# Fitting a nanobody to a helical face of a CsgD family regulator

The surface this nanobody covers is mostly helical, mixing exposed hydrocarbon with a serine and acidic side chains, and ending at a loop that carries an arginine. It belongs to a DNA-binding CsgD family transcriptional regulator from Rhizobiaceae. All structures and rankings here are computed, and none has been checked by experiment.

Target sequence: MSPTDSQFRHRRNSAAPDLSAIELRCLALAAEGRTPGQIVLETDLPLPRVAEALSGAMEKLEARNITGAVSRAALLKLI

Starting nanobody: QVQLQESGGGLVQPGGSLRLSCAASGTGARLYSAGWYRQAPGKERELVASITLSGRTKYAESVEGRFTISRDNVKNTLYLQMNSLKPEDTAMYYCRDEIFGSWGQGTQVTVSS

Here is the predicted structure of the unmutated complex.
Amino acid sequence: MSPTDSQFRHRRNSAAPDLSAIELRCLALAAEGRTPGQIVLETDLPLPRVAEALSGAMEKLEARNITGAVSRAALLKLI
Amino acid sequence: QVQLQESGGGLVQPGGSLRLSCAASGTGARLYSAGWYRQAPGKERELVASITLSGRTKYAESVEGRFTISRDNVKNTLYLQMNSLKPEDTAMYYCRDEIFGSWGQGTQVTVSS
Repeated sequence: MSPTDSQFRHRRNSAAPDLSAIELRCLALAAEGRTPGQIVLETDLPLPRVAEALSGAMEKLEARNITGAVSRAALLKLI
Repeated sequence: QVQLQESGGGLVQPGGSLRLSCAASGTGARLYSAGWYRQAPGKERELVASITLSGRTKYAESVEGRFTISRDNVKNTLYLQMNSLKPEDTAMYYCRDEIFGSWGQGTQVTVSS
């Protein structure tokens, strides 16, 4: 399912979490081994925004920590 | 970056209650997603309860209904209310910041007659 199709059908699809663009970007960088501080440097986002994005991604993916969120996102092919 | 300090542990009789606190400090310190863990002698550290920045909570099956995790975002503090304590709850209790991976030094909880 393409990103455009996913957004068009998002309201009907309850199985896949709907991560924001910022959440996906921060999580993808974390999957590449970036720390939150390194994510700040690469994205130019303030540290609170990065931490909130990672926390939001963790909550939506029902993960206890960043590693769990990365694993869930990879399995779901979101990153 | 985030410095975490637990307090509130002690000796309590079975059926008793304790309230643990975890204060976050340091330059720019703030708790985001966080949790309480415990480690009994000879056992691995295990998750007890977690709370997200938005306030959603999860509990280990062994403590659900007896323990309550909460947070105070003004004081930047995480709490664990422990009721109906049992000897098997005896452990060192740690708080953890799940974004930065920081641990506190721990506070001992001992449930004994």

Residues are numbered sequentially along each chain, with no antibody scheme. In the binder's starting CDR1 loop, Tyr32 rests against target Ala51 and Glu52, and Ser33 hydrogen-bonds to target Ser55. In CDR2, Thr52, Ser54 and Arg56 gather around target Glu59. In CDR3, Ile99 covers target Ala51, Leu54 and Ser55, while Phe100 meets target Pro36 and Leu47. The binder's own Leu47, in the framework, leans on target Arg64.

## CDR3 and its neighbours along the helix

What does G28F+E98D do? The variant ranks lower than the start. Binder Gly28 has no lasting contact, and Glu98 only grazes target Met58 and the Arg64 region. With a bulky ring in CDR1 and a shorter acid in CDR3, the binder cannot be placed reliably, and the contacts do not say why.

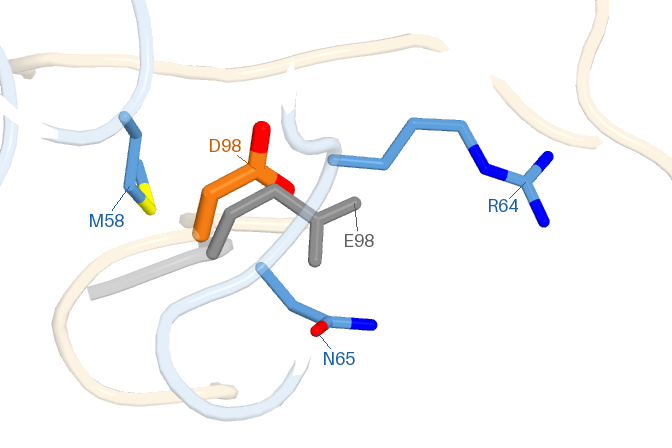
E98D near target Met58, Arg64 and Asn65, with the old side chain gray, the new one orange and target residues blue. In every panel, a dashed line is a polar contact in that particular model; the discussion ignores those that don't recur across predictions.

How about moving a positive charge, with R96Q+I99K? This ranks far lower. Binder Arg96 has no regular partner, but Ile99 lies on target Ala51 and Leu54, where a charged lysine would plausibly be costly to bury. The variant has no dependable binding geometry to confirm that.

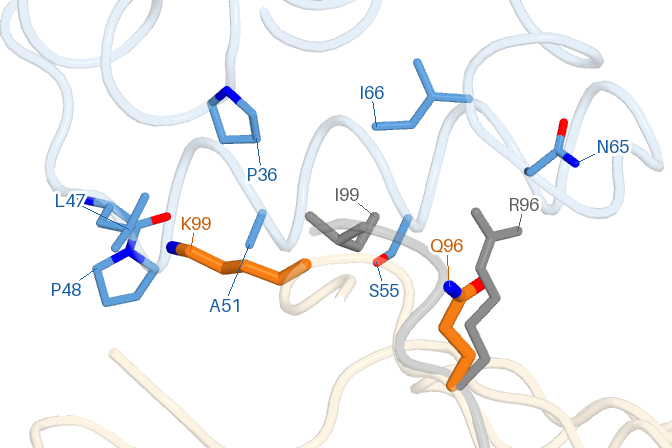
I99K and R96Q laid onto the earlier pose, near target Ala51, Ser55 and Asn65.

Where does T52E+R56H+I99M land? Far below the start, with its placement uncertain. Binder Thr52 hydrogen-bonds to target Glu59, with Arg56 alongside. Adding an acid while removing that arginine probably repels Glu59, though the more flexible methionine at 99 may also contribute.

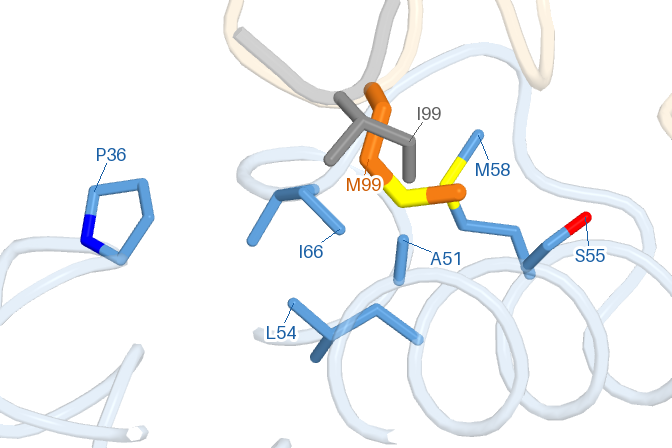
I99M beside target Ala51, Leu54, Ser55 and Met58.

What comes of S33Y+R56T+E98L? It is expected to hurt, and no clear binding mode emerges. A tyrosine may not fit where binder Ser33 bonds to target Ser55. The other edits remove charges that complement nearby target Glu59 and Arg64.

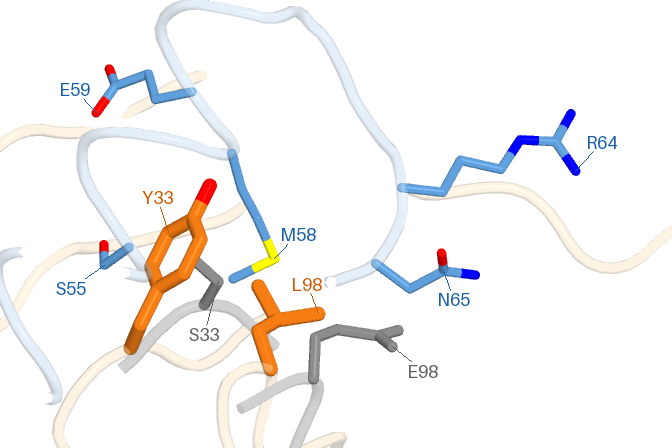
S33Y and E98L among target Ser55, Met58, Glu59 and Arg64.

And L53I+E98D? It ranks far higher and becomes the running best. Binder Leu53 only skims the helix, whereas Ile53, branched nearer the backbone, settles against target Glu52, Ser55 and Glu59. Asp98 sits against target Met58 and Arg64, whose charge suits an acid.

CDR1 adjusts too: Thr27 reaches target Leu47, Arg30 reaches target Pro48, and Tyr32 meets target Ser55, which loses its bond to Ser33. Since E98D also appeared beside G28F, its value may depend on its partner, and neither edit here earns sole credit.

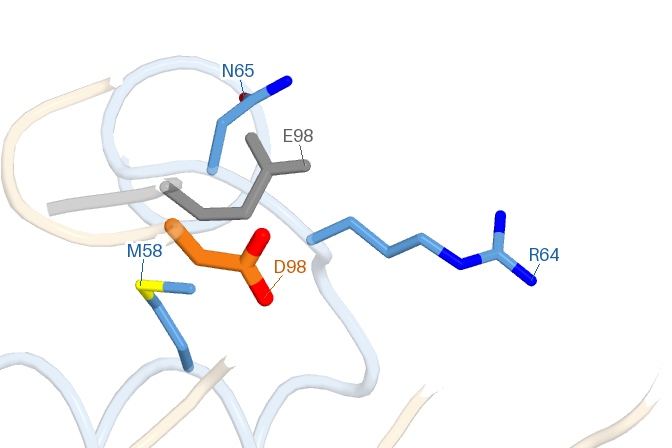
E98D beside target Met58, Arg64 and Asn65.

## CDR2 and the target's Glu59

With those edits kept, how does T27N+S54R fare? It is predicted to destabilize the complex greatly. In the running best, binder Ser54 hydrogen-bonds to target Glu59 through both backbone and side chain, and Thr27 touches target Leu47. Losing the serine's hydroxyl and the threonine's methyl may be why the variant finds no convincing position.

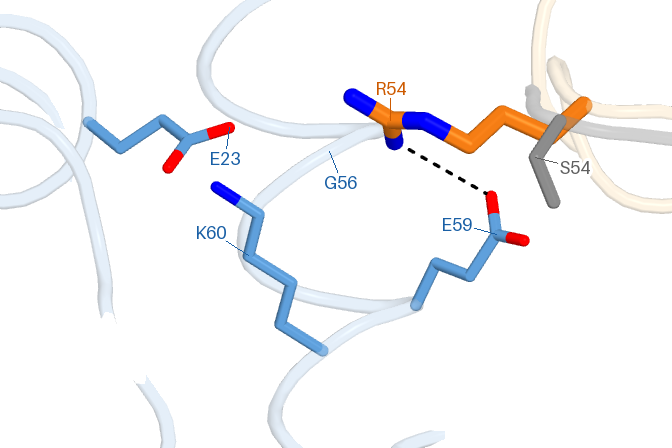
S54R near target Gly56, Glu59 and Lys60.

What follows from I53G+S54N+D98M? A far lower rank, and no trustworthy arrangement. Glycine removes the side chain lying along the target helix, asparagine changes the group offered to target Glu59, and methionine takes away the acid beside target Arg64. Any of these could matter.

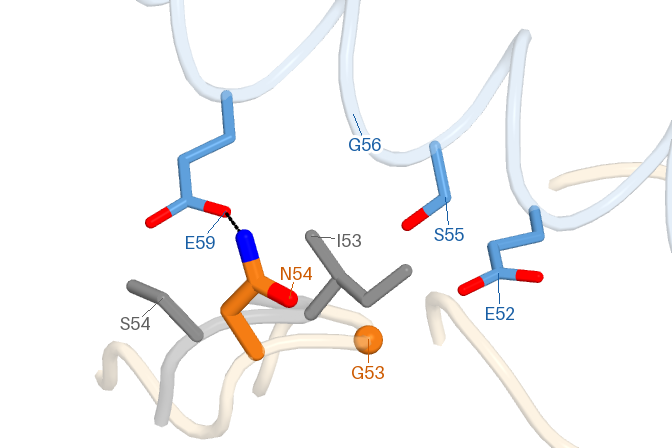
I53G and S54N facing target Glu52, Ser55 and Glu59.

## The edges, at target Leu47 and Arg64

Does G28T+T57I+I99V change the ranking? It ranks far higher, and all three edits join the running best. Binder Thr28 lies against target Leu47, which glycine only brushed, while Thr27 and Arg30 ease away from target Leu47 and Pro48. Val99 keeps target Ala51 but gives up Leu54, Ser55 and Met58. Binder position 57 has no lasting contact either way. Threonine may stiffen CDR1, but the contacts alone do not explain so large a gain.

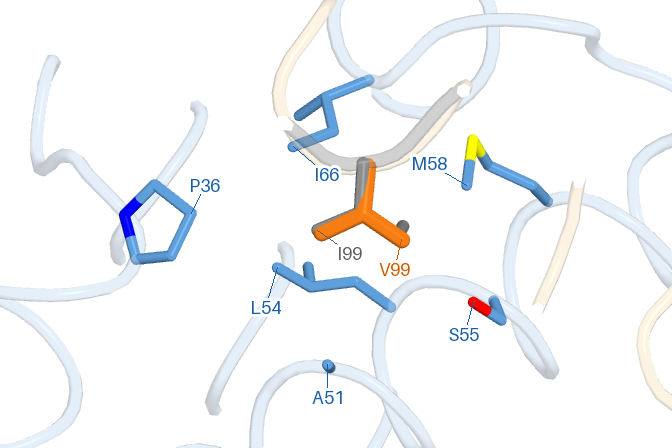
I99V beside target Ala51, Leu54, Ser55 and Met58.

How does T28M+S50W+R96L compare? It ranks lower. Binder Met28 extends to target Pro48, Trp50 leans on target Arg64, and Ser33 and Asp98 gain hydrogen bonds to target Ser55. However, Leu96 cannot make the bond that Arg96 now forms with the backbone of target Arg64, and Asp98 leaves that arginine. Those losses may outweigh the additions.

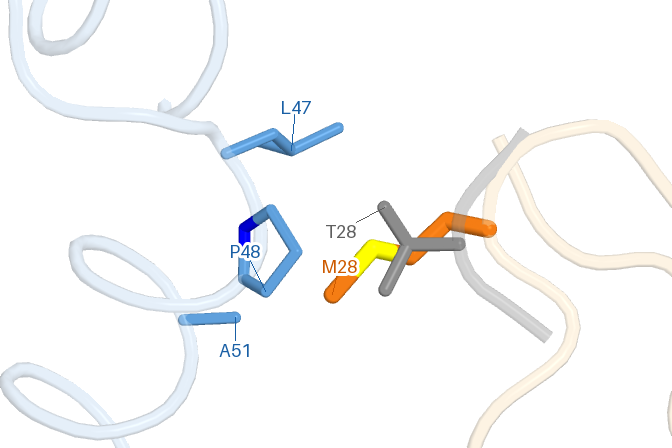
T28M next to target Leu47, Pro48 and Ala51.

What if two serines turn hydrophobic, in S33V+S50F? This is expected to hurt badly. Binder Ser33 lightly touches target Ser55 and Met58, as Ser50 does target Arg64. The variant's position is unresolved, but these spots may lack room for larger, nonpolar groups.

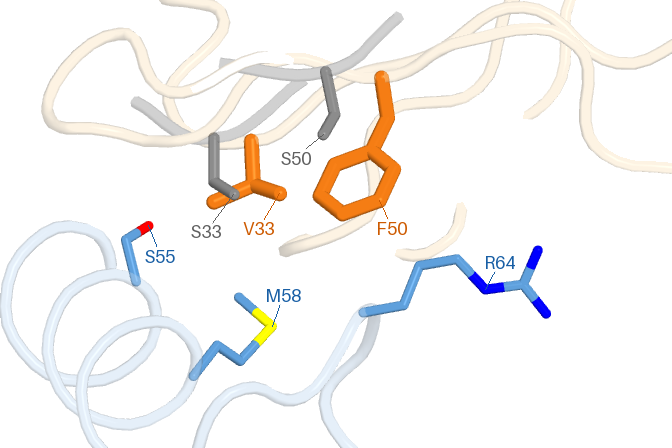
S33V and S50F near target Ser55, Met58 and Arg64.

What is the effect of T27Y+S54R? The pair is predicted to destabilize the complex. Binder Tyr27 makes fuller contact with target Leu47. Arg54 stays against target Glu59 and keeps the backbone hydrogen bond, but loses the side-chain one and brings positive charge near target Lys60, which is the likelier cost.

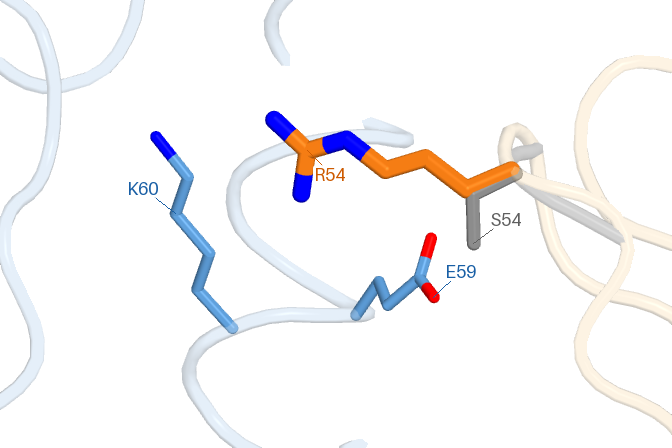
S54R with target Glu59 and Lys60.

How do the smaller side chains of S50A+D98S do? They rank lower. Binder Ala50 loses a faint touch on target Arg64. Ser98 keeps target Met58 and bonds to the Arg64 backbone, while binder Arg96 loses its own bond there. The exchange apparently does not make up for the aspartate's fit and charge.

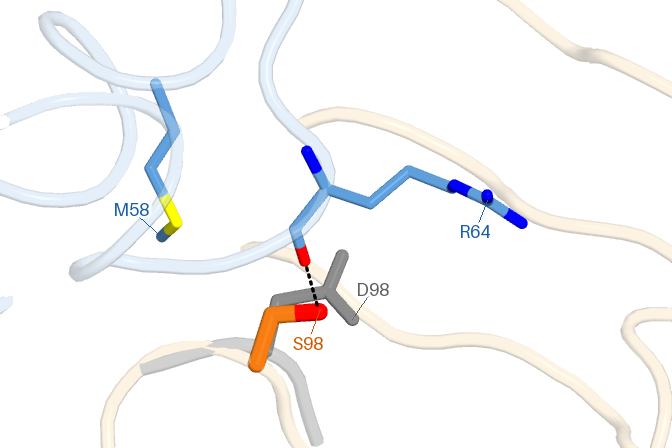
D98S beside target Met58 and Arg64.

## Binder Tyr32 and the middle of the helix

What happens with Y32W+T52L? It ranks far lower, and the binder is modelled in a different pose. Tyr32 lay on target Ala51 and Glu52, but Trp32 meets target Ala21 and Leu24. Leu52 touches target Thr43 instead of Glu59. Leucine cannot supply threonine's hydrogen bond, which may contribute to the move.

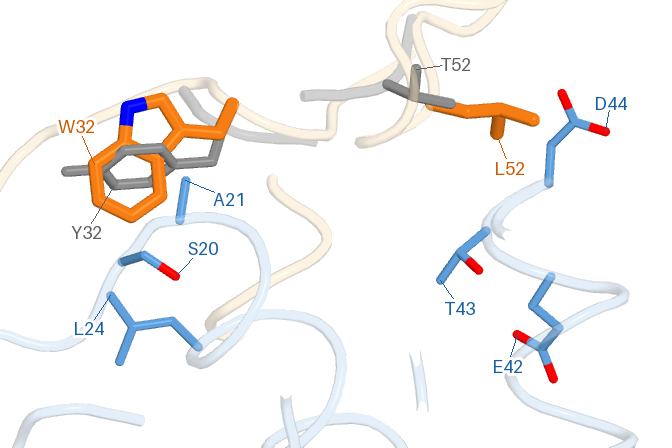
Y32W and T52L near target Ala21, Leu24 and Thr43, with the earlier binder laid onto the variant's pose.

Where does Y32L+D98Y fall in the ranking? Far below the running best, without a reliable fit. It removes the binder's flat ring over target Ala51 and Glu52 and puts a bulky one where aspartate meets target Arg64. Both lost surface and crowding are plausible.

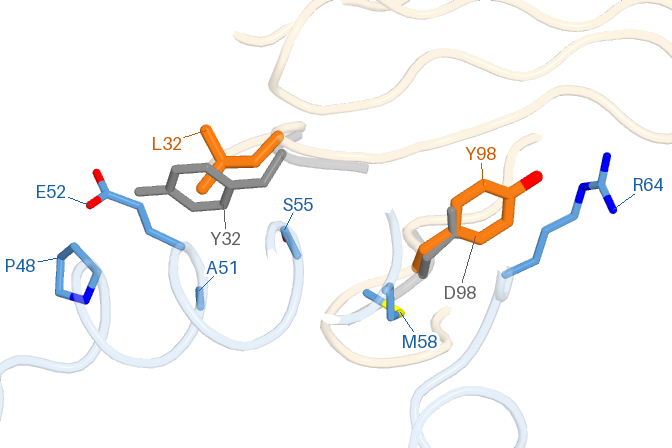
Y32L and D98Y laid onto the earlier pose, near target Ala51, Glu52, Met58 and Arg64.

And the adjacent edits Y32H+S33P? They are expected to hurt a great deal, leaving the binding mode unclear. Histidine offers target Ala51 a smaller, more polar ring, while proline removes a backbone hydrogen-bond donor and may distort CDR1.

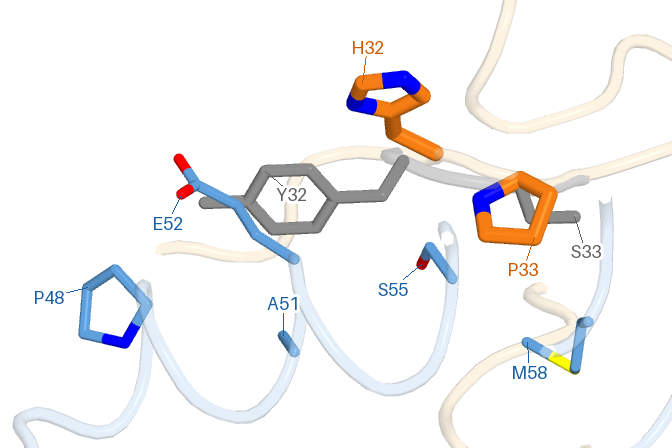
Y32H and S33P laid onto the earlier pose, by target Ala51, Glu52 and Ser55.

## Around the tip of CDR2

What does I53K+S54Y+F100V bring? A far lower rank. It replaces the binder's isoleucine on target Glu52 and Ser55, its serine at target Glu59, and its ring over target Pro36 and Leu47. With no settled geometry, their effects cannot be separated.

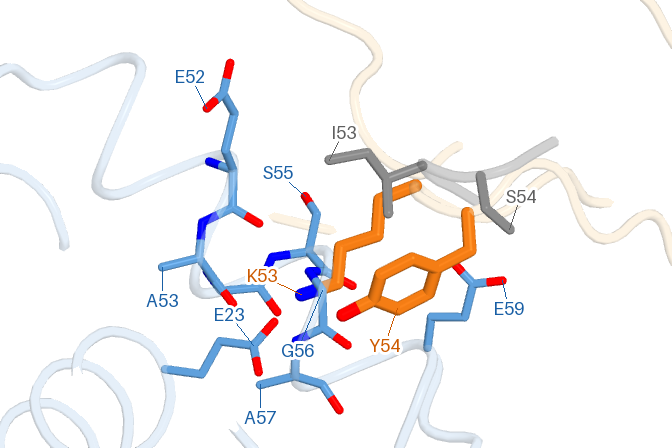
I53K and S54Y laid onto the earlier pose, along target Glu52, Ser55 and Glu59.

How does T28M+S54D+D98N turn out? It is predicted to destabilize the complex severely, and its contacts cannot be assigned. Binder Asp54 would face a like charge in target Glu59, while Asn98 neutralizes the acid near target Arg64. Met28 sat on target Leu47 in an earlier variant, so the charge changes seem likelier causes.

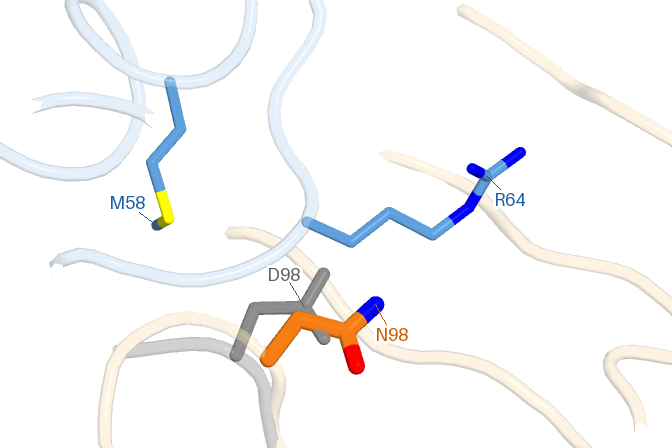
D98N laid onto the earlier pose, beside target Met58 and Arg64.

What about I53R+S54H? The variant ranks far lower and has no well-defined placement. Basic side chains might seem suited to target Glu52 and Glu59, but the compact fit of binder Ile53 and the hydroxyl of Ser54 appear to matter more.

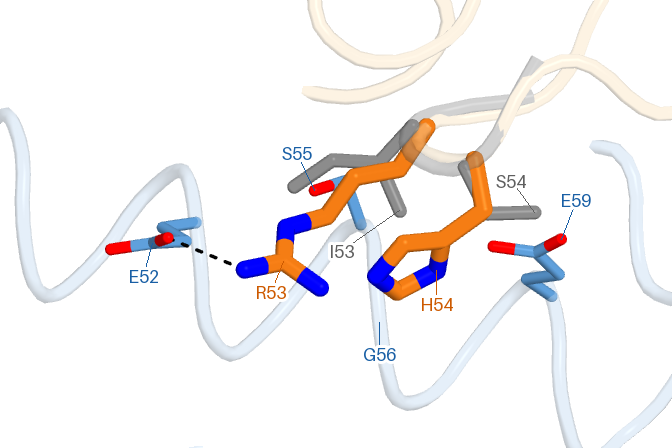
I53R and S54H facing target Glu52, Ser55, Gly56 and Glu59.

## The whole interface

The best design overall carries G28T+L53I+T57I+E98D+I99V. It ranks far higher than the start, and its interface is predicted with confidence.

Final nanobody: QVQLQESGGGLVQPGGSLRLSCAASGTTARLYSAGWYRQAPGKERELVASITISGRIKYAESVEGRFTISRDNVKNTLYLQMNSLKPEDTAMYYCRDDVFGSWGQGTQVTVSS

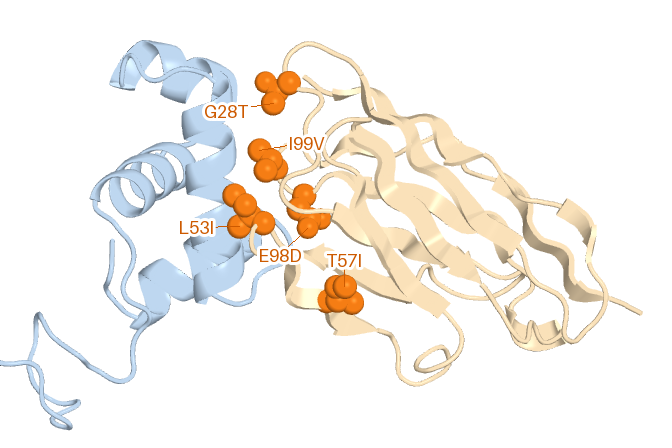
The final complex, with the target pale blue, the binder pale orange and side chains that differ from the start as orange spheres.

The predictions favor small hydroxyl side chains at binder positions 52 and 54 to bond with target Glu59, and an isoleucine between them lying on the helix. At target Arg64 they favor binder Asp98 alongside, Arg96 bonding to the backbone, and framework Leu47 in contact. Binder Lys58 leaves a like charge nearby, which no variant tests.

For the less polar surface, the favored arrangement puts binder Tyr32 and Val99 over target Ala51, Phe100 over target Pro36 and Leu47, and Thr28 against that same leucine.

Because the edits came in groups, preferences at single positions remain inferences. Still, the predictions argue against acids facing target Glu59, bulk at binder positions 33, 50 and 54, positive charge at 53 or 99, and replacing Tyr32 or Asp98. They favor compact side chains that preserve the hydrogen bonds to target Glu59 and Arg64 over larger ones that simply add contact.